# A nanobody against a SnoaL-like protein

The target is a SnoaL-like domain-containing protein from Paraburkholderia: MNDRQMREVLDAHWRASSAGNLDAEHDIYADGVVCEYPQSGERIVGRSNLQALRGYHPDKPSGFGVRRIQGSGNLWVTEYTIDYKTQTALVVSIMEFADGKVVRETQYFSEPFDAPQWRMQWVEARR

The starting nanobody, numbered sequentially like the target rather than by an antibody scheme: QVQLQESGGGLVQAGGSLRLSCAASGNISSTSSRGWYRQAPGKEREFVAAIKFRDEINYADSVKGRFTISRDNAKNTVYLQMNSLKPEDTAVYYCASRLLTYWGQGTQVTVSS

Folding the sequences together gives this model.
């Protein structure tokens, strides 16, 4: 699969996520995928486990906002936001492919926060 | 480490009011998102209300117009004002924060007919 075809697969994946279509969202994963959450030290092994976890999530997302998809070959990174009812999450997903399926995903989750004043002289505000 | 402590629950007659508080301590910003969930016996925990970063507010449809969420950043405390209470509002109410990583112990709300 070339990079253009991979981008189409990733676009479809994020559209499925945004639509709340758990089956279509999880089609991208290999059966034995490992998803890691480095911030908690957790690993989710298997597509079925991953889908069940996401379906059980207490706060169903109301929107996804993809900022950008970058990568080539078998390594791809997506920056995006998830609007949950309780909060907005800023998320990075790092996806490693084998045979056209994701075999490893690493996710980092963060909350937005106010810009601290101590560094204001070196930064500009986003529009 | 974050600690969330709910208070203000109790027994109230239908049509009455209660105000719940969620005080936060530890390594959490006073402007971080806070949410209220509730769980009735034999039911799944469900979303009630949230106040998000920069005071964006969401309510569950079942509580819109009756419940009001607010916060006092100086006290690192979020409030849930519950008016026009119904027996269906009977549940344990939980406060949650940081992508649902931290939960309080819960406070019981019982609404009698």

Every structure and binding outcome described here is a computational prediction, not a measurement.

## CDR2 and CDR3 around the target's K85 to Q87

The first design changes K to R at position 52 and S to G at position 97, and the complex is predicted to be more stable. In CDR2, R52 keeps the lysine's packing against the target's T86 and Q87, but trades a hydrogen bond to the Y84 backbone for a salt bridge with D83. In CDR3, position 97 only grazed the target's Q87 and now makes no steady contact. The salt bridge is a plausible cause, though neither substitution is tested alone. Both enter the working design.

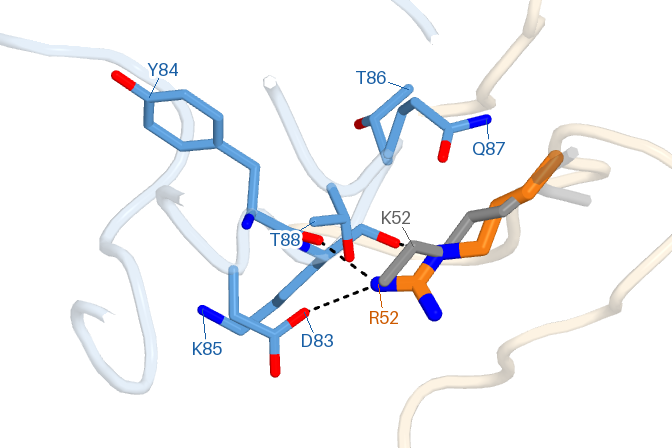
K to R at position 52 beside the target's D83 through T88, with the old side chain gray, the new one orange and target residues blue. These views use one predicted model apiece and draw its polar contacts as dashes; the text follows the consensus of the predictions, so the two can differ.

With R to L at position 34 and N to Y at position 58, predicted engagement fades sharply. CDR1's R34 only brushed the target's T86, and leucine makes no steady contact. CDR2's N58 hydrogen-bonded to the target's K85 backbone, whereas tyrosine merely rests against K85. That lost bond may matter, but either substitution could be responsible.

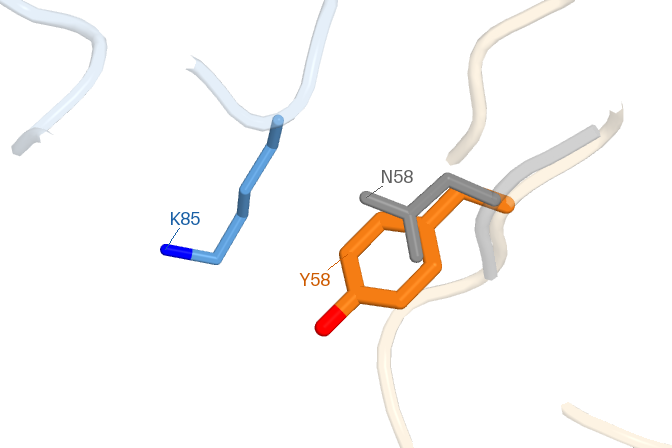
N to Y at position 58, with the target's K85.

Introducing R to K at position 98 and L to E at position 99 greatly decreases predicted affinity. Position 98 had little contact to lose. L99, however, lay against the target's Q87, A89, S110 and E111, and glutamate retains only Q87. A negative charge probably sits poorly near nonpolar A89 and acidic E111.

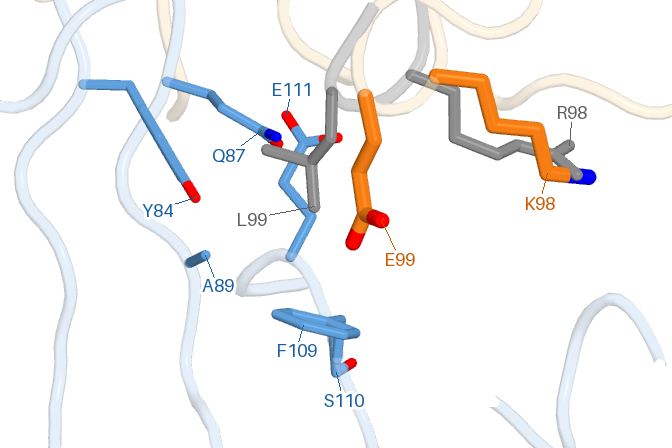
L to E at position 99 and R to K at position 98, near the target's Q87, A89 and E111.

The design pairing L to E at position 99 with L to Y at position 100 is expected to bind much more weakly than the working design. L100 packed against the target's P58, D59 and T86, but this variant has no reliable placement, so its contacts cannot be read. Glutamate at 99 again falls under suspicion, without clearing the tyrosine.

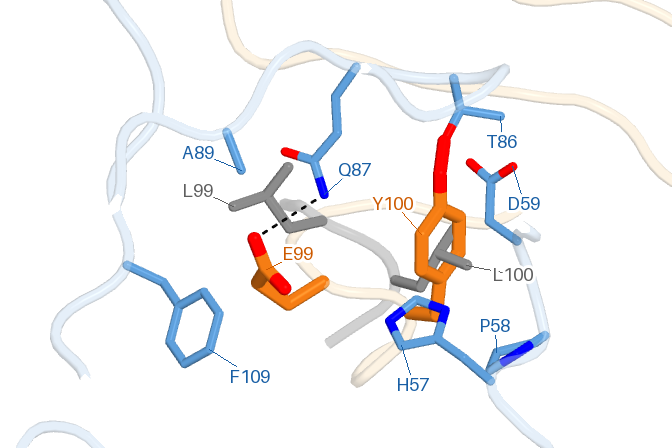
L to Y at position 100 and L to E at position 99, near the target's P58, D59, Q87 and A89.

## The binder's loops facing E111, K85 and T86

Carrying S to G at position 33, the binder is predicted to attach more firmly. This CDR1 serine touched the target's Q87 and hydrogen-bonded to E111; glycine bonds to E111 through its backbone. Removing the side chain may let the loop settle more comfortably against the target. G33 joins the working design.

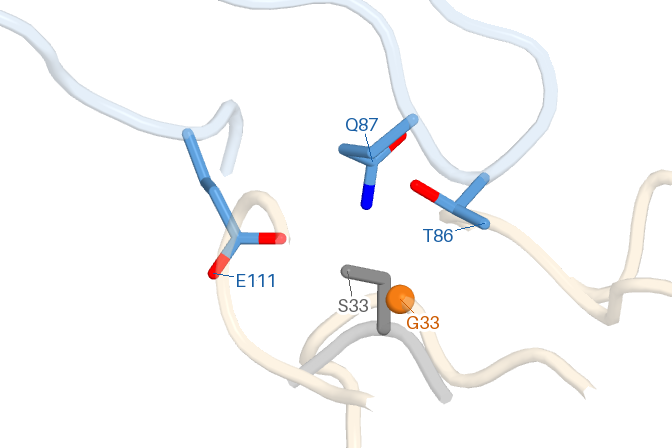
S to G at position 33, with the target's T86, Q87 and E111.

For N to D at position 58, the computed result is a large loss in binding. Aspartate is nearly the same shape as asparagine but lacks its hydrogen-donating amide, which probably explains why the bond to the target's K85 backbone disappears. The damage spreads: the binder's G33 lets go of E111, and R52 loses its salt bridge to D83 and a hydrogen bond to T88.

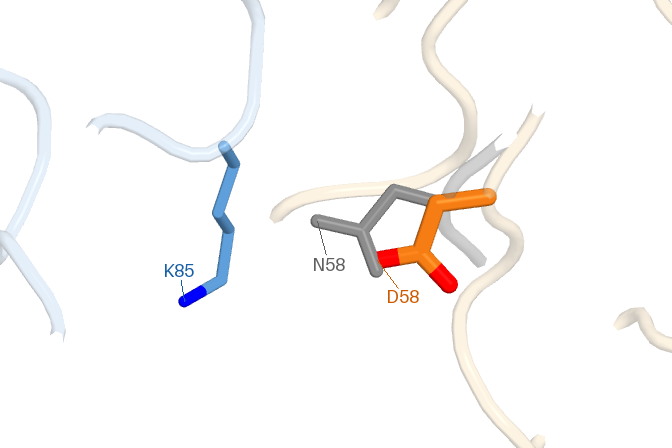
N to D at position 58, with the target's K85.

Following R to G at position 98 and L to G at position 100, the modelled complex is about equally stable. Position 98 still just skims the target's E111, while G100 gives up the leucine's packing and only grazes H57, P58 and D59. Other contacts shift, with the binder's Y37 finding the target's K60 backbone and N58 losing K85. Neither side chain seems essential, although rearrangement may mask a cost. The working design stays as it is.

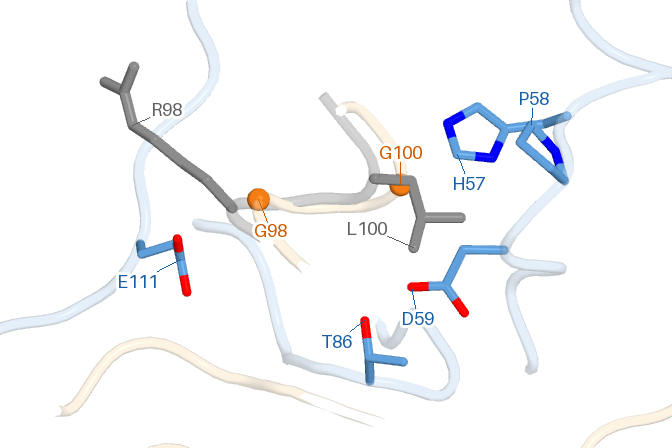
L to G at position 100 and R to G at position 98, near the target's P58, D59, T86 and E111.

With G to E at position 35 and N to R at position 58, engagement likely falls steeply. E35, in CDR1, packs against the target's T86, which glycine scarcely reached, but framework Y37 loses its hydrogen bond to the target's D59. R58 forfeits the K85 backbone bond and hardly touches that residue. Every replacement of N58 has accompanied a large loss, though here the glutamate may contribute too.

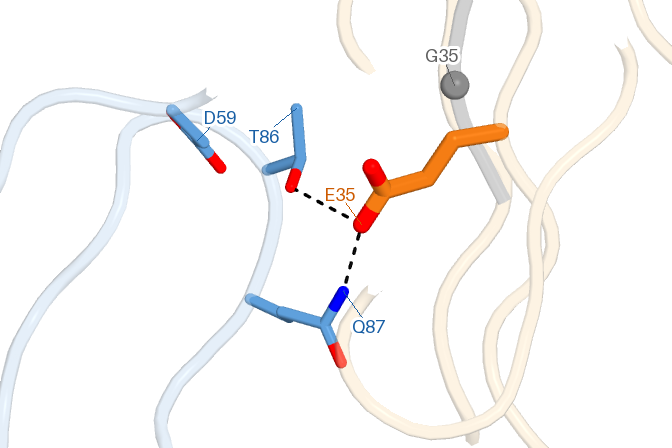
G to E at position 35, with the target's D59, T86 and Q87.

Introducing F to T at position 53 and L to H at position 99 lowers predicted affinity severely. CDR2's F53 lay against the target's P112, F113 and D114, with a backbone hydrogen bond to Q87, while L99 covered Q87, A89 and E111. No dependable arrangement emerges for the variant. Making both hydrophobic residues more polar may remove too much support, but their effects cannot be separated.

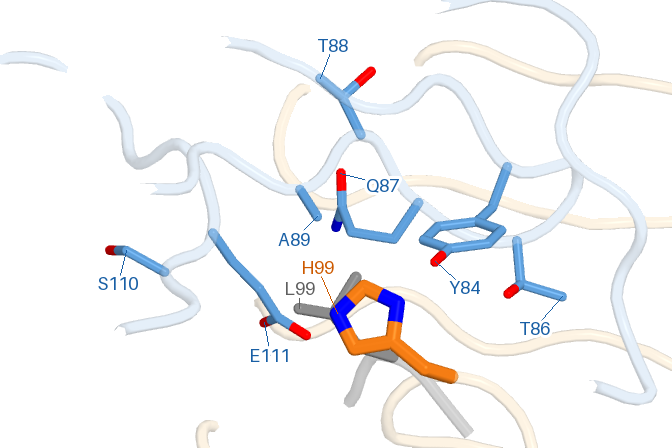
L to H at position 99, near the target's Q87, A89 and E111.

## Around the target's T86 and P58

The design with G to A at position 35 is expected to bind more strongly than the working design. Its added methyl group turns a glancing touch on the target's T86 into packing, probably filling a small gap without adding charge. The binder's Y37 also moves its hydrogen bond from the target's D59 to the P58 backbone, and L99 gains contact with F109. A35 is carried forward.

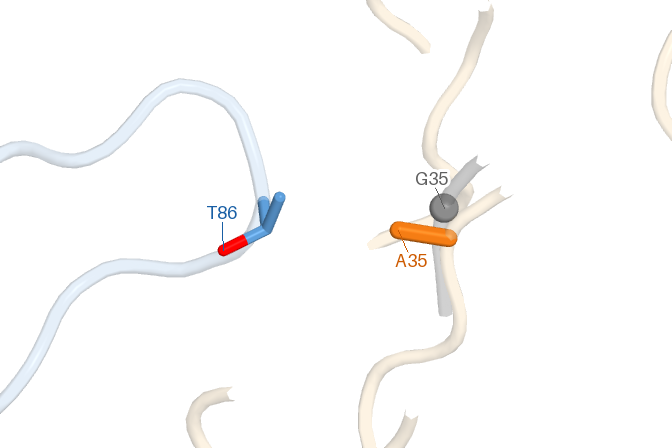
G to A at position 35, with the target's T86.

Carrying L to H at position 100, the binder is predicted to hold less firmly. Histidine keeps the leucine's partners, adds the target's H57 and Y84, and hydrogen-bonds to D59 and T86. Yet the binder's Y37 loses its bond to the P58 backbone. The new contacts do not explain the decline; one possibility is that they fail to repay the cost of taking a polar ring out of water.

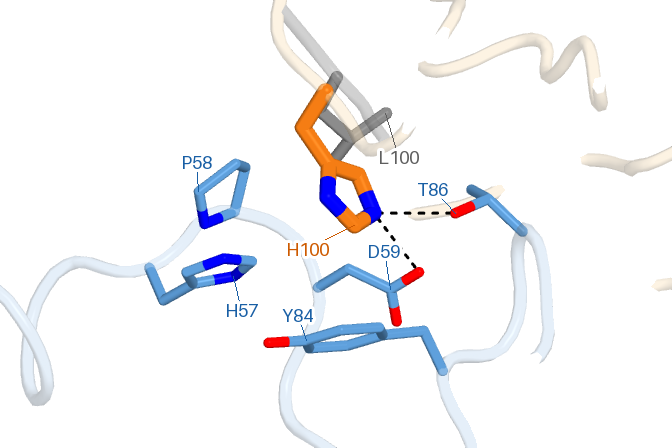
L to H at position 100, with the target's H57, P58, D59, Y84 and T86.

## Along the target's E111 to D114

For F to H at position 53, the predicted result is a large loss relative to the working design. Histidine still meets the target's P112 and F113 and forms hydrogen bonds with D114, but the backbone bond to Q87 goes. So does the salt bridge from the binder's R54 to D114, along with packing by L99 and W103. Histidine may compete with R54 while matching the nonpolar patch less well.

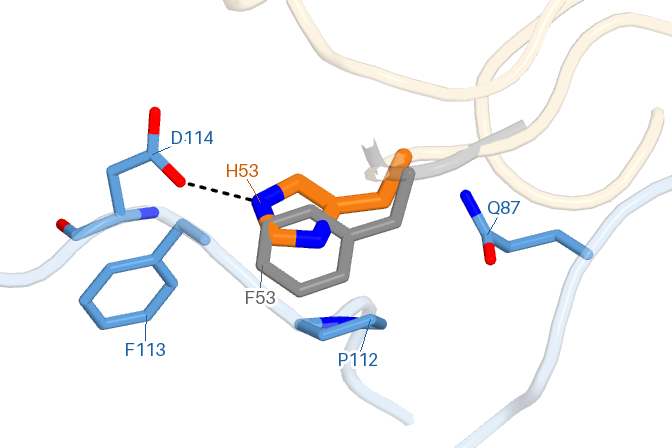
F to H at position 53, with the target's Q87, P112, F113 and D114.

Following G to N at position 33, the complex is computed to be much less stable. Asparagine keeps the backbone bond to the target's E111, adds a side-chain bond and touches Q87. Farther away, however, the binder's Y37 and W103 lose P58, and L99 loses F109. Since glycine also outperforms serine, a side chain here may push the binder out of its best alignment.

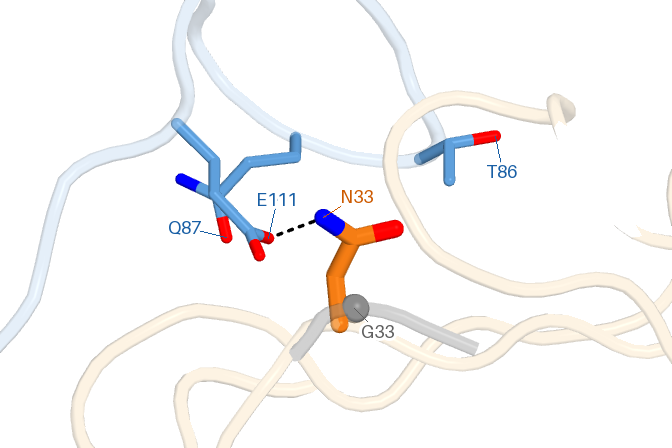
G to N at position 33, with the target's T86, Q87 and E111.

With S to Y at position 32 and F to L at position 53, predicted engagement weakens greatly. In CDR1, tyrosine replaces the serine's hydrogen bond to the target's E111 with simple packing. L53 still touches P112 and F113, but loses D114 and the backbone bond to Q87. Either change could cost binding.

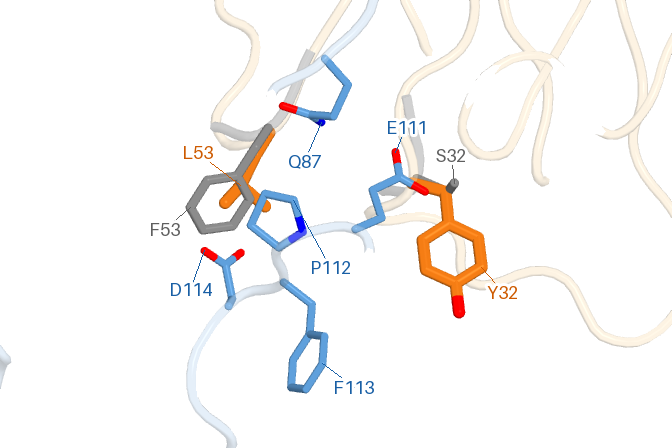
F to L at position 53 and S to Y at position 32, near the target's Q87 and E111 through D114.

Introducing F to L at position 53 alone decreases predicted affinity, though less severely than the pair. Leucine again keeps only the target's P112 and F113, suggesting that hydrophobicity cannot fully replace a broad, flat ring. The comparison also implies that tyrosine at 32 carries its own cost, at least alongside L53.

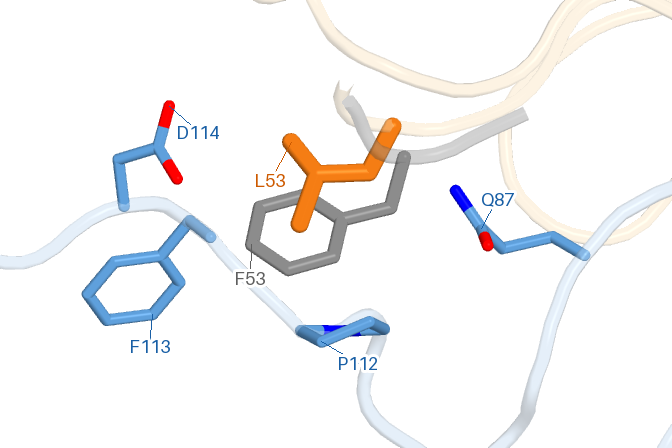
F to L at position 53, with the target's Q87, P112, F113 and D114.

## The target's P58 loop and D83 strand

The design with L to V at position 100 is expected to bind about as well as the working design and is not adopted. The shorter valine keeps the target's P58 and D59 but no longer reaches T86, and the binder's L99 slips off F109. As with the glycine variant, reduced bulk at 100 appears tolerable.

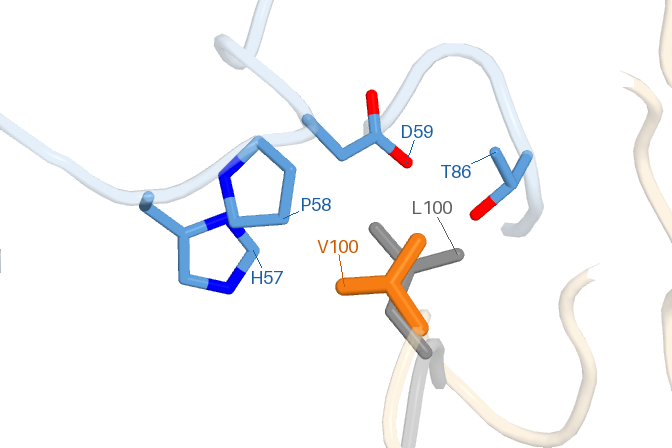
L to V at position 100, with the target's H57, P58, D59 and T86.

Carrying R to P at position 52, the binder is predicted to attach far less firmly. Proline still packs against the target's T86 and Q87, but cannot supply the D83 salt bridge or the T88 hydrogen bond, and may also distort CDR2. New hydrogen bonds from the binder's D55 to T88 apparently do not compensate.

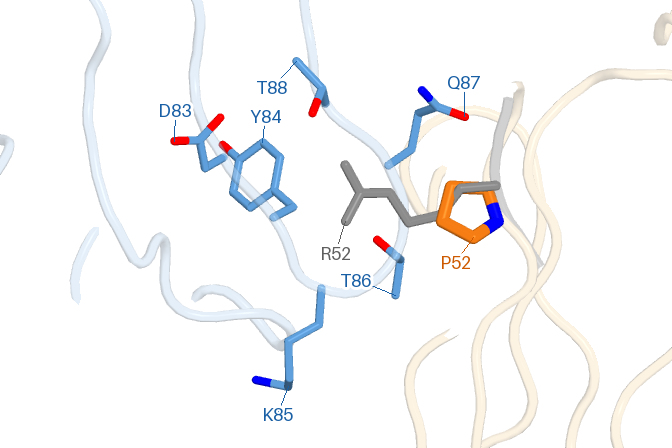
R to P at position 52, with the target's D83 through T88.

## What the target wants from a binder

The best design combines G33, A35, R52 and G97. It has a confidently modelled interface and is predicted to bind far better than the starting nanobody: QVQLQESGGGLVQAGGSLRLSCAASGNISSTSGRAWYRQAPGKEREFVAAIRFRDEINYADSVKGRFTISRDNAKNTVYLQMNSLKPEDTAVYYCAGRLLTYWGQGTQVTVSS

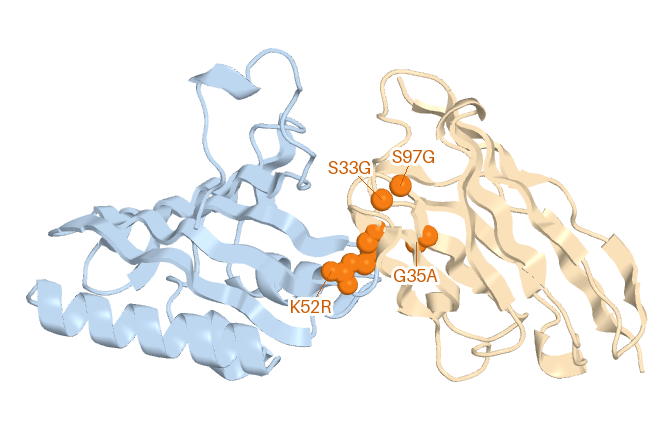
The whole final complex, with the target pale blue, the binder pale orange and side chains that differ from the start as orange spheres.

The predictions favor a binder that closely surrounds the target's K85 to Q87, with A35, Y37, F47 and A50 packed against T86. In CDR1, they favor little bulk: serine at 32 and glycine at 33 to hydrogen-bond with the target's E111, and alanine at 35.

In CDR2, they favor arginine at 52 for the target's D83, phenylalanine at 53 for P112 and F113, and asparagine at 58 for the K85 backbone. R54 pairs with D114, though it is never varied. In CDR3, leucine at 99 looks worth keeping against Q87, A89 and F109, although its replacements all come with a second substitution. Positions 98 and 100 seem more forgiving of smaller residues.

The predictions argue against aspartate at 58, proline at 52, asparagine at 33, histidine at 53 or 100, leucine at 53 and probably polar residues at 99. Extra hydrogen bonds alone are a poor guide here, because several designs gain them locally while losing contacts elsewhere.